# Interface mutations in a nanobody designed against a PIN domain-containing protein

The target was a PIN domain-containing protein from the Bacteroidota/Chlorobiota group.

Target sequence: MSDNVFIDSNIALYLLDTDAEKSAKALNLIKQHPIISTQVVLEVVNICLKKFKFSKADAYLNARLLMNTCTVRLIDETTLTSAFDVSLRYQLSHWDSLIIAAALQNNCTVLYSEDLQHLQIIENHLTILNPFL

Starting nanobody (VHH), numbered sequentially along the chain: QVQLVESGGGLVQAGGSLRLSCAASESIDKFNGVGWFRQAPGPEREFVATIGRLVDYTYYRNSVKGRFTISRDNAKNTVYLQMNNMKPEDTAVYYCAAIDSLRFTDPNQYKYWGQGTQVTVSS

Folding the sequences together gives this model.
Amino acid sequence: MSDNVFIDSNIALYLLDTDAEKSAKALNLIKQHPIISTQVVLEVVNICLKKFKFSKADAYLNARLLMNTCTVRLIDETTLTSAFDVSLRYQLSHWDSLIIAAALQNNCTVLYSEDLQHLQIIENHLTILNPFL
Amino acid sequence: QVQLVESGGGLVQAGGSLRLSCAASESIDKFNGVGWFRQAPGPEREFVATIGRLVDYTYYRNSVKGRFTISRDNAKNTVYLQMNNMKPEDTAVYYCAAIDSLRFTDPNQYKYWGQGTQVTVSS
């Protein structure tokens, strides 16, 4: 059985945070070469530019760092279709459902996220964990 | 506080190689990154390269990409800059610096700086 792990953008963003404990936990997870989708990369870039006011050079540098450390997977038509089903079945936002669908598509058994419900099990396969609890 | 000491500068002919070292007084794992900057006579100080805590990732200014390699040895608290195929435009004082933020290309975000080492590339 595959033990693929997916991380949400909110976990990756703790590398940028001043909270040393959460930053260290996020770094440890990312060093294990987890799976992320192109959505996660784009969300990290957007937050760097809009919230943290990084220059384009630094925002893209950090996105490349993340892409070189993690395994990047594409959002495709199959991912989108799965996300529609997940959104309706679990009553989740479109964007959250797309994160979950990408994790399912890549045979992940764990999705690390701070903003989703800790210990929720999706499709009897994917467990959502908050790594800071 | 943290002290950074550069070494390895000197005179080299065009096409030659030099290796710069940046020795830190504390563990370099403490910082988000260590970078190299350079200042040529007259011009502003410019970013050259950075290496982050994630040792698989490095970033270079375009003009040195493929010629320079930044690396680190955590056991020796040392960051290296291997400079190959050097050109006269690489002539500068080279500084290493340490940063706690992820704004690696902004010199104003680097908290600790070395004293610099002169590199001169002759024709």

All structures were computed, and effects on binding were inferred from these models rather than measured.

## 1. L54W and R103H

The L54W and R103H pair amounted to a downgrade in predicted binding. In the starting design, which served as the reference, binder L54 in CDR2 lay against the target's helical residues L27, K31, L65 and T69. Binder R103 in CDR3 hydrogen-bonded to the backbone of target F52 and rested on target F54.

The mutant could not be placed reliably on the target. Tryptophan may have been too bulky for the leucine site, or histidine too short to reach the F52 backbone, but the two effects could not be separated. Neither mutation was kept.

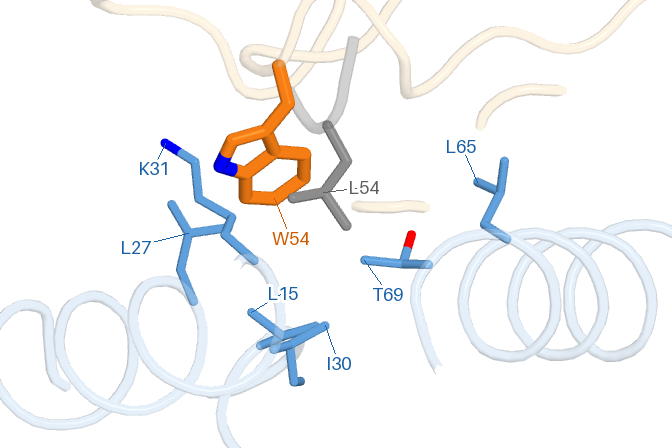
L54W, with the old side chain in gray, the new one in orange, and target L15, L27, I30, K31, L65 and T69 in blue. In every panel, a dashed line is a polar contact in that particular model; the text goes by what most predictions agree on, which may be fewer bonds.

## 2. K30D

The net result of K30D was essentially unchanged predicted binding. Binder K30 in CDR1 had no consistent contact with the target, which may explain why reversing its charge mattered little. The mutant's placement was uncertain, however, so the contacts of the aspartate remained unknown. The reference retained lysine.

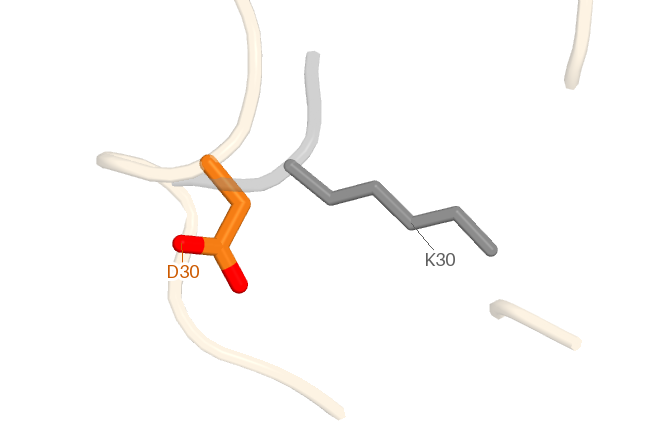
K30D, with no target residue near enough to be drawn.

## 3. D106G

D106G was a loss for modelled binding. Binder D106 in CDR3 only grazed target D58, and the mutant gave no dependable complex, so direct contacts did not explain the result. Glycine may have loosened the loop just beside binder residues 102 to 105, all of which engaged the target. The mutation was discarded.

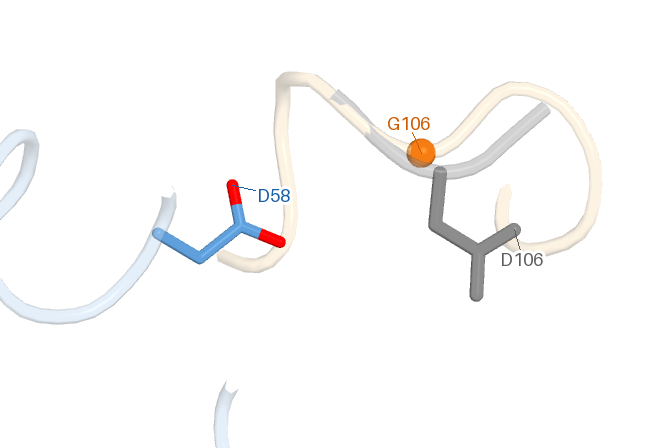
D106G, shown with target D58.

## 4. Y57R

Predicted binding by the Y57R mutant trailed that of the reference. Binder Y57 in CDR2 had packed against target L61 and L65 and formed a hydrogen bond to the L61 backbone. With arginine, no trustworthy arrangement emerged. A flexible, charged side chain was probably a poor substitute for an aromatic ring over these helical leucines, and Y57 stayed.

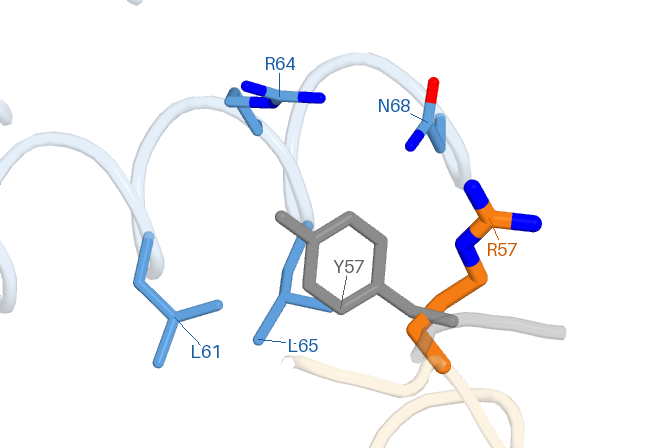
Y57R beside target L61, R64, L65 and N68.

## 5. Y57R and R103Y

Combining Y57R with R103Y downgraded computed binding. The mutations removed both the ring that covered target L61 and L65 and the arginine that bonded to the backbone of target F52. The new contacts could not be assigned with confidence. Because Y57R had been unfavorable alone, the result said little about tyrosine at binder position 103. The reference was unchanged.

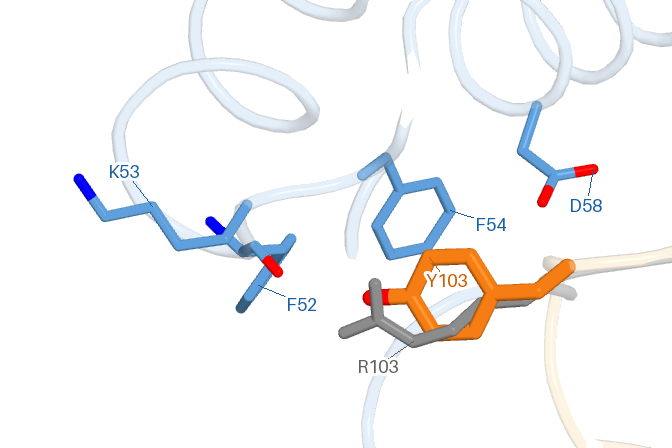
R103Y with target F52, K53, F54 and D58, the mutant superimposed on the earlier design's pose.

## 6. R53K and L102Y

The overall effect of R53K with L102Y was improved predicted binding. Binder R53 in CDR2 had made marginal contact with target L27, whereas K53 had no persistent partner. In CDR3, Y102 reproduced the contacts of leucine, packing against target L15, L16, F54 and N62 and keeping the hydrogen bond from its own backbone to N62.

The larger ring may have filled this mostly hydrophobic site more completely, although neither mutation was tested alone. Both were carried into the new reference.

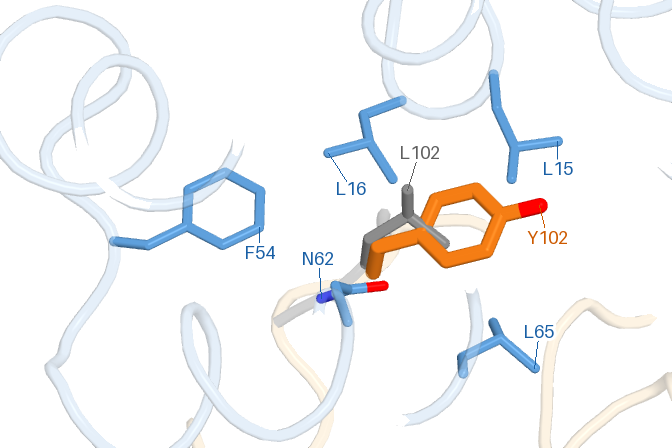
L102Y among target L15, L16, F54, N62 and L65.

## 7. Y102H and F104V

Together, Y102H and F104V were a large loss for predicted binding. Binder Y102 had occupied the site around target L15 and L16, while binder F104 lay on target L61 and bonded through its backbone to target D58. The mutant had no well-defined binding mode. Both replacements were smaller, and histidine was also more polar, so reduced hydrophobic coverage at either position was a plausible cause. Both were rejected.

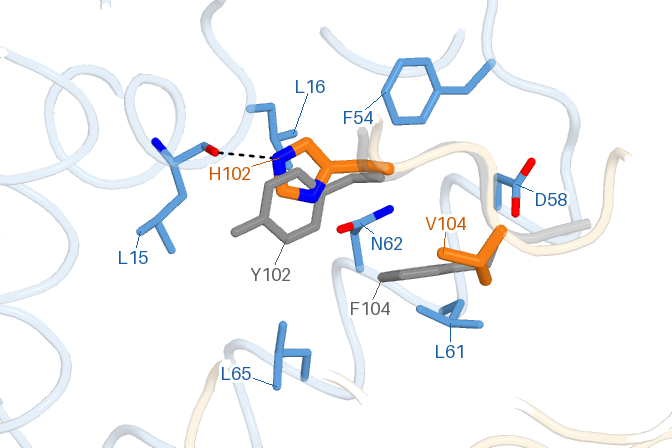
Y102H and F104V with target L15, L16, F54, D58, L61, N62 and L65.

## 8. V55D

Modelled binding by the V55D mutant surpassed that of the reference. Binder V55 in CDR2 had no stable contact, whereas aspartate lightly touched target H33, in a loop, and T69, in a helix. Both can donate hydrogen bonds, so a carboxylate probably suited this polar spot better than valine did. V55D joined R53K and L102Y in the reference.

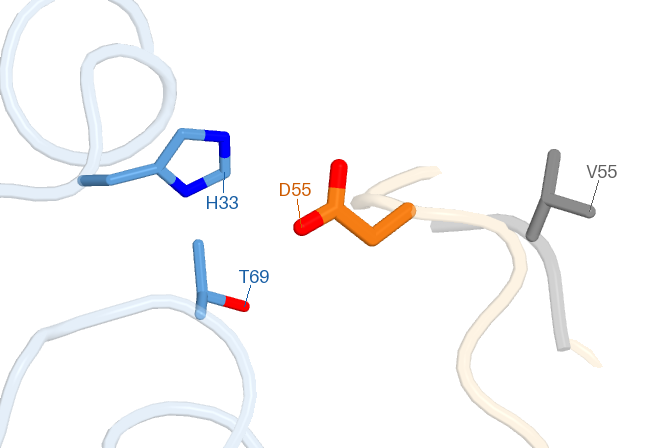
V55D near target H33 and T69.

## 9. Y57E and Y102M

Y57E with Y102M represented a severe downgrade in expected binding. In the updated reference, binder Y57 contacted target L61, R64, L65 and N68, and binder Y102 contacted target L15, L16, N62 and L65. The mutant lacked both rings and could not be positioned with confidence. A negative charge beside the target leucines may have been costly despite the nearby R64, but the share due to methionine was unresolved. Neither mutation was adopted.

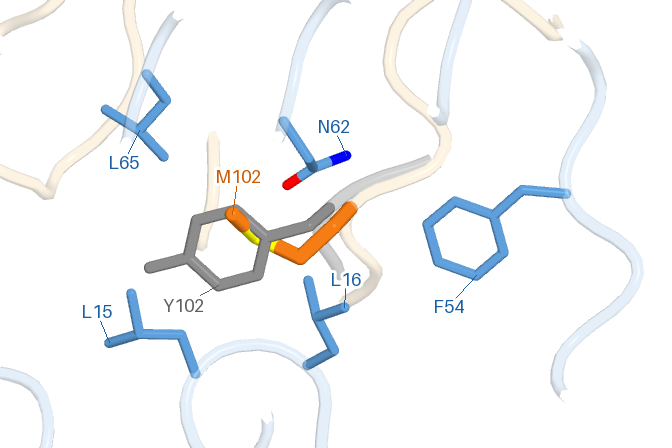
Y102M, shown with target L15, L16, F54, N62 and L65.

## 10. Y59M

The outcome of Y59M was much poorer predicted binding. Methionine at this CDR2 position still lay against target L61, as tyrosine had, but binder F104 lost its own contact with that leucine. This suggested that the rigid Y59 ring helped to organize the packing of both loops around L61 in a way that a flexible chain could not. Y59 was retained.

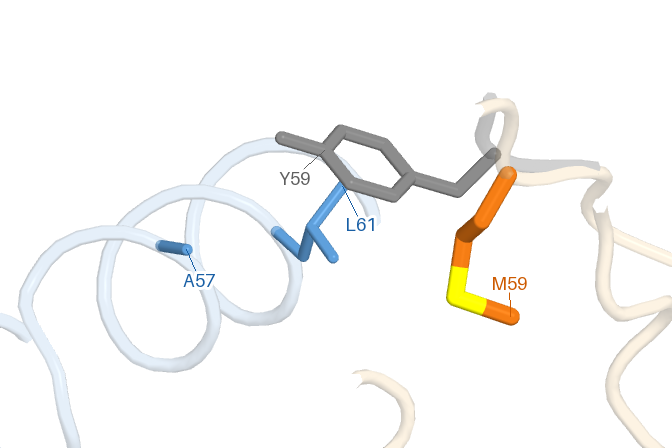
Y59M next to target A57 and L61.

## 11. T105N

T105N was a major loss for computed binding. Binder T105 in CDR3 had sat against target D58 and hydrogen-bonded to it through both backbone and side chain. The mutant complex was too uncertain to interpret. Asparagine can also donate hydrogen bonds, but its longer, unbranched stem probably failed to reproduce threonine's close fit to the carboxylate. The mutation was dropped.

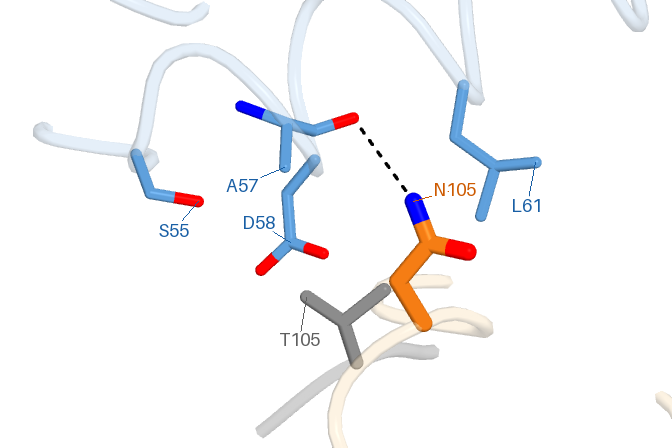
T105N with target S55, A57, D58 and L61.

## 12. G52V

Predicted binding by the G52V mutant far exceeded that of the reference. Binder G52 in CDR2 had made no sustained contact, whereas valine reached target L65, a leucine also contacted by binder Y57 and Y102. The small hydrophobic side chain probably filled a gap in the existing packing and may also have stiffened the loop. G52V was added to the reference.

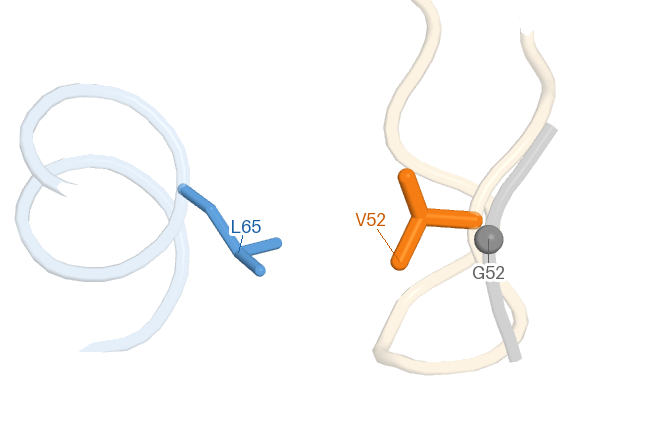
G52V beside target L65.

## 13. Y102D

Y102D sharply downgraded modelled binding. Binder Y102 had packed against target L15, L16, N62 and L65, with a backbone hydrogen bond to N62. Aspartate held no consistent contact, and the nanobody shifted on the target. The cost of burying a charge among leucines was a likely reason, and the mutation was not kept.

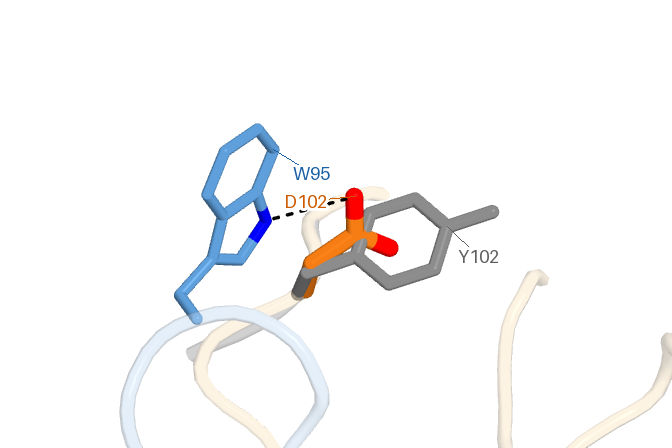
Y102D with target W95, the old binder superimposed on the new pose.

## 14. F104Y

The net effect of F104Y was weaker predicted binding. Tyrosine preserved both the backbone hydrogen bond to target D58 and the packing against target L61, and the differences appeared at binder Y102 instead. That residue gained a hydrogen bond to the backbone of target L15 and contact with target F54, but no longer packed against N62 or L65. Binder L54 also gained contact with target K31.

The added hydroxyl may have nudged CDR3 into an arrangement whose new contacts did not repay those lost. F104 remained.

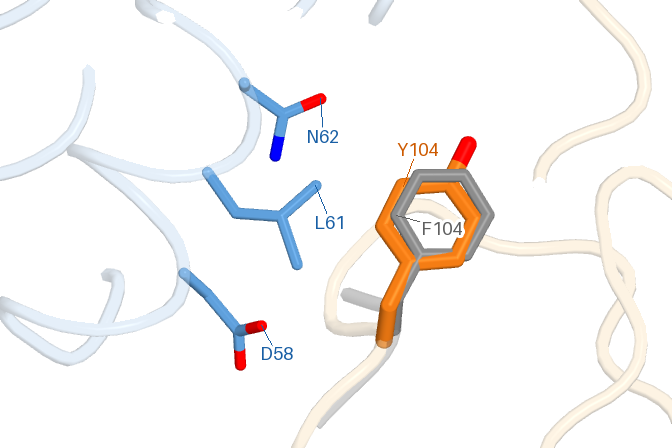
F104Y near target D58, L61 and N62.

## 15. Y102I

Y102I was a large loss for expected binding. Isoleucine kept the backbone hydrogen bond to target N62 and touched target L16, F54 and N62, but lacked tyrosine's contacts with L15 and L65. Hydrophobicity alone thus appeared insufficient, probably because the shorter, β-branched side chain could not span the site. Y102 was retained.

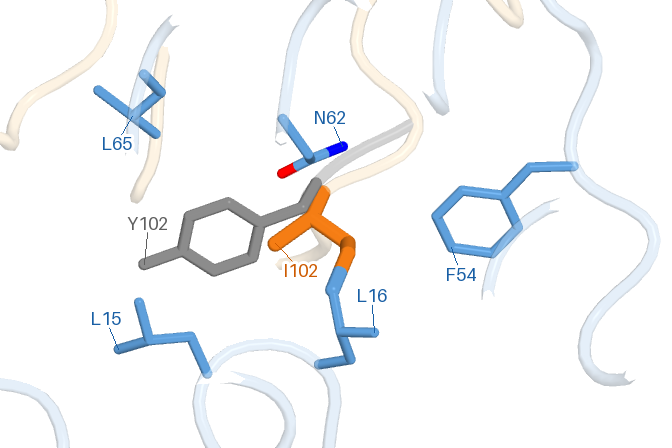
Y102I among target L15, L16, F54, N62 and L65.

## Final design and target preferences

The best design carried G52V, R53K, V55D and L102Y, and its predicted binding was far better than that of the starting nanobody. Its interface was modelled with confidence and included a hydrogen bond from binder D55 to target T69.

Final sequence: QVQLVESGGGLVQAGGSLRLSCAASESIDKFNGVGWFRQAPGPEREFVATIVKLDDYTYYRNSVKGRFTISRDNAKNTVYLQMNNMKPEDTAVYYCAAIDSYRFTDPNQYKYWGQGTQVTVSS

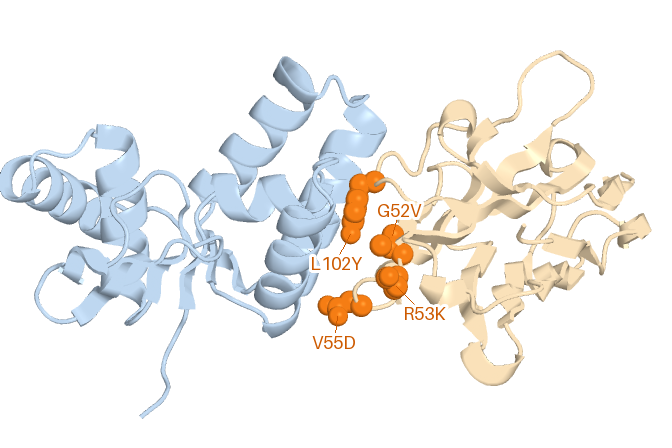
The final complex, with the target in pale blue, the binder in pale orange and the side chains that differ from the start as orange spheres.

The predictions favored hydrophobic coverage of the target's helical leucines by CDR2 and CDR3. Aliphatic binder residues V52 and L54 met target L65, while aromatic rings were preferred elsewhere: binder Y57 over target R64, L65 and N68, Y59 and F104 on target L61, and Y102 across target L15, L16, N62 and L65. The favored polar links ran from binder D55 to target T69, R103 to the target F52 backbone, and T105 to target D58.

The models disfavored the charged residues tried at binder positions 57 and 102, non-aromatic replacements for Y59 or Y102, an added hydroxyl at 104, asparagine at 105 and glycine at 106.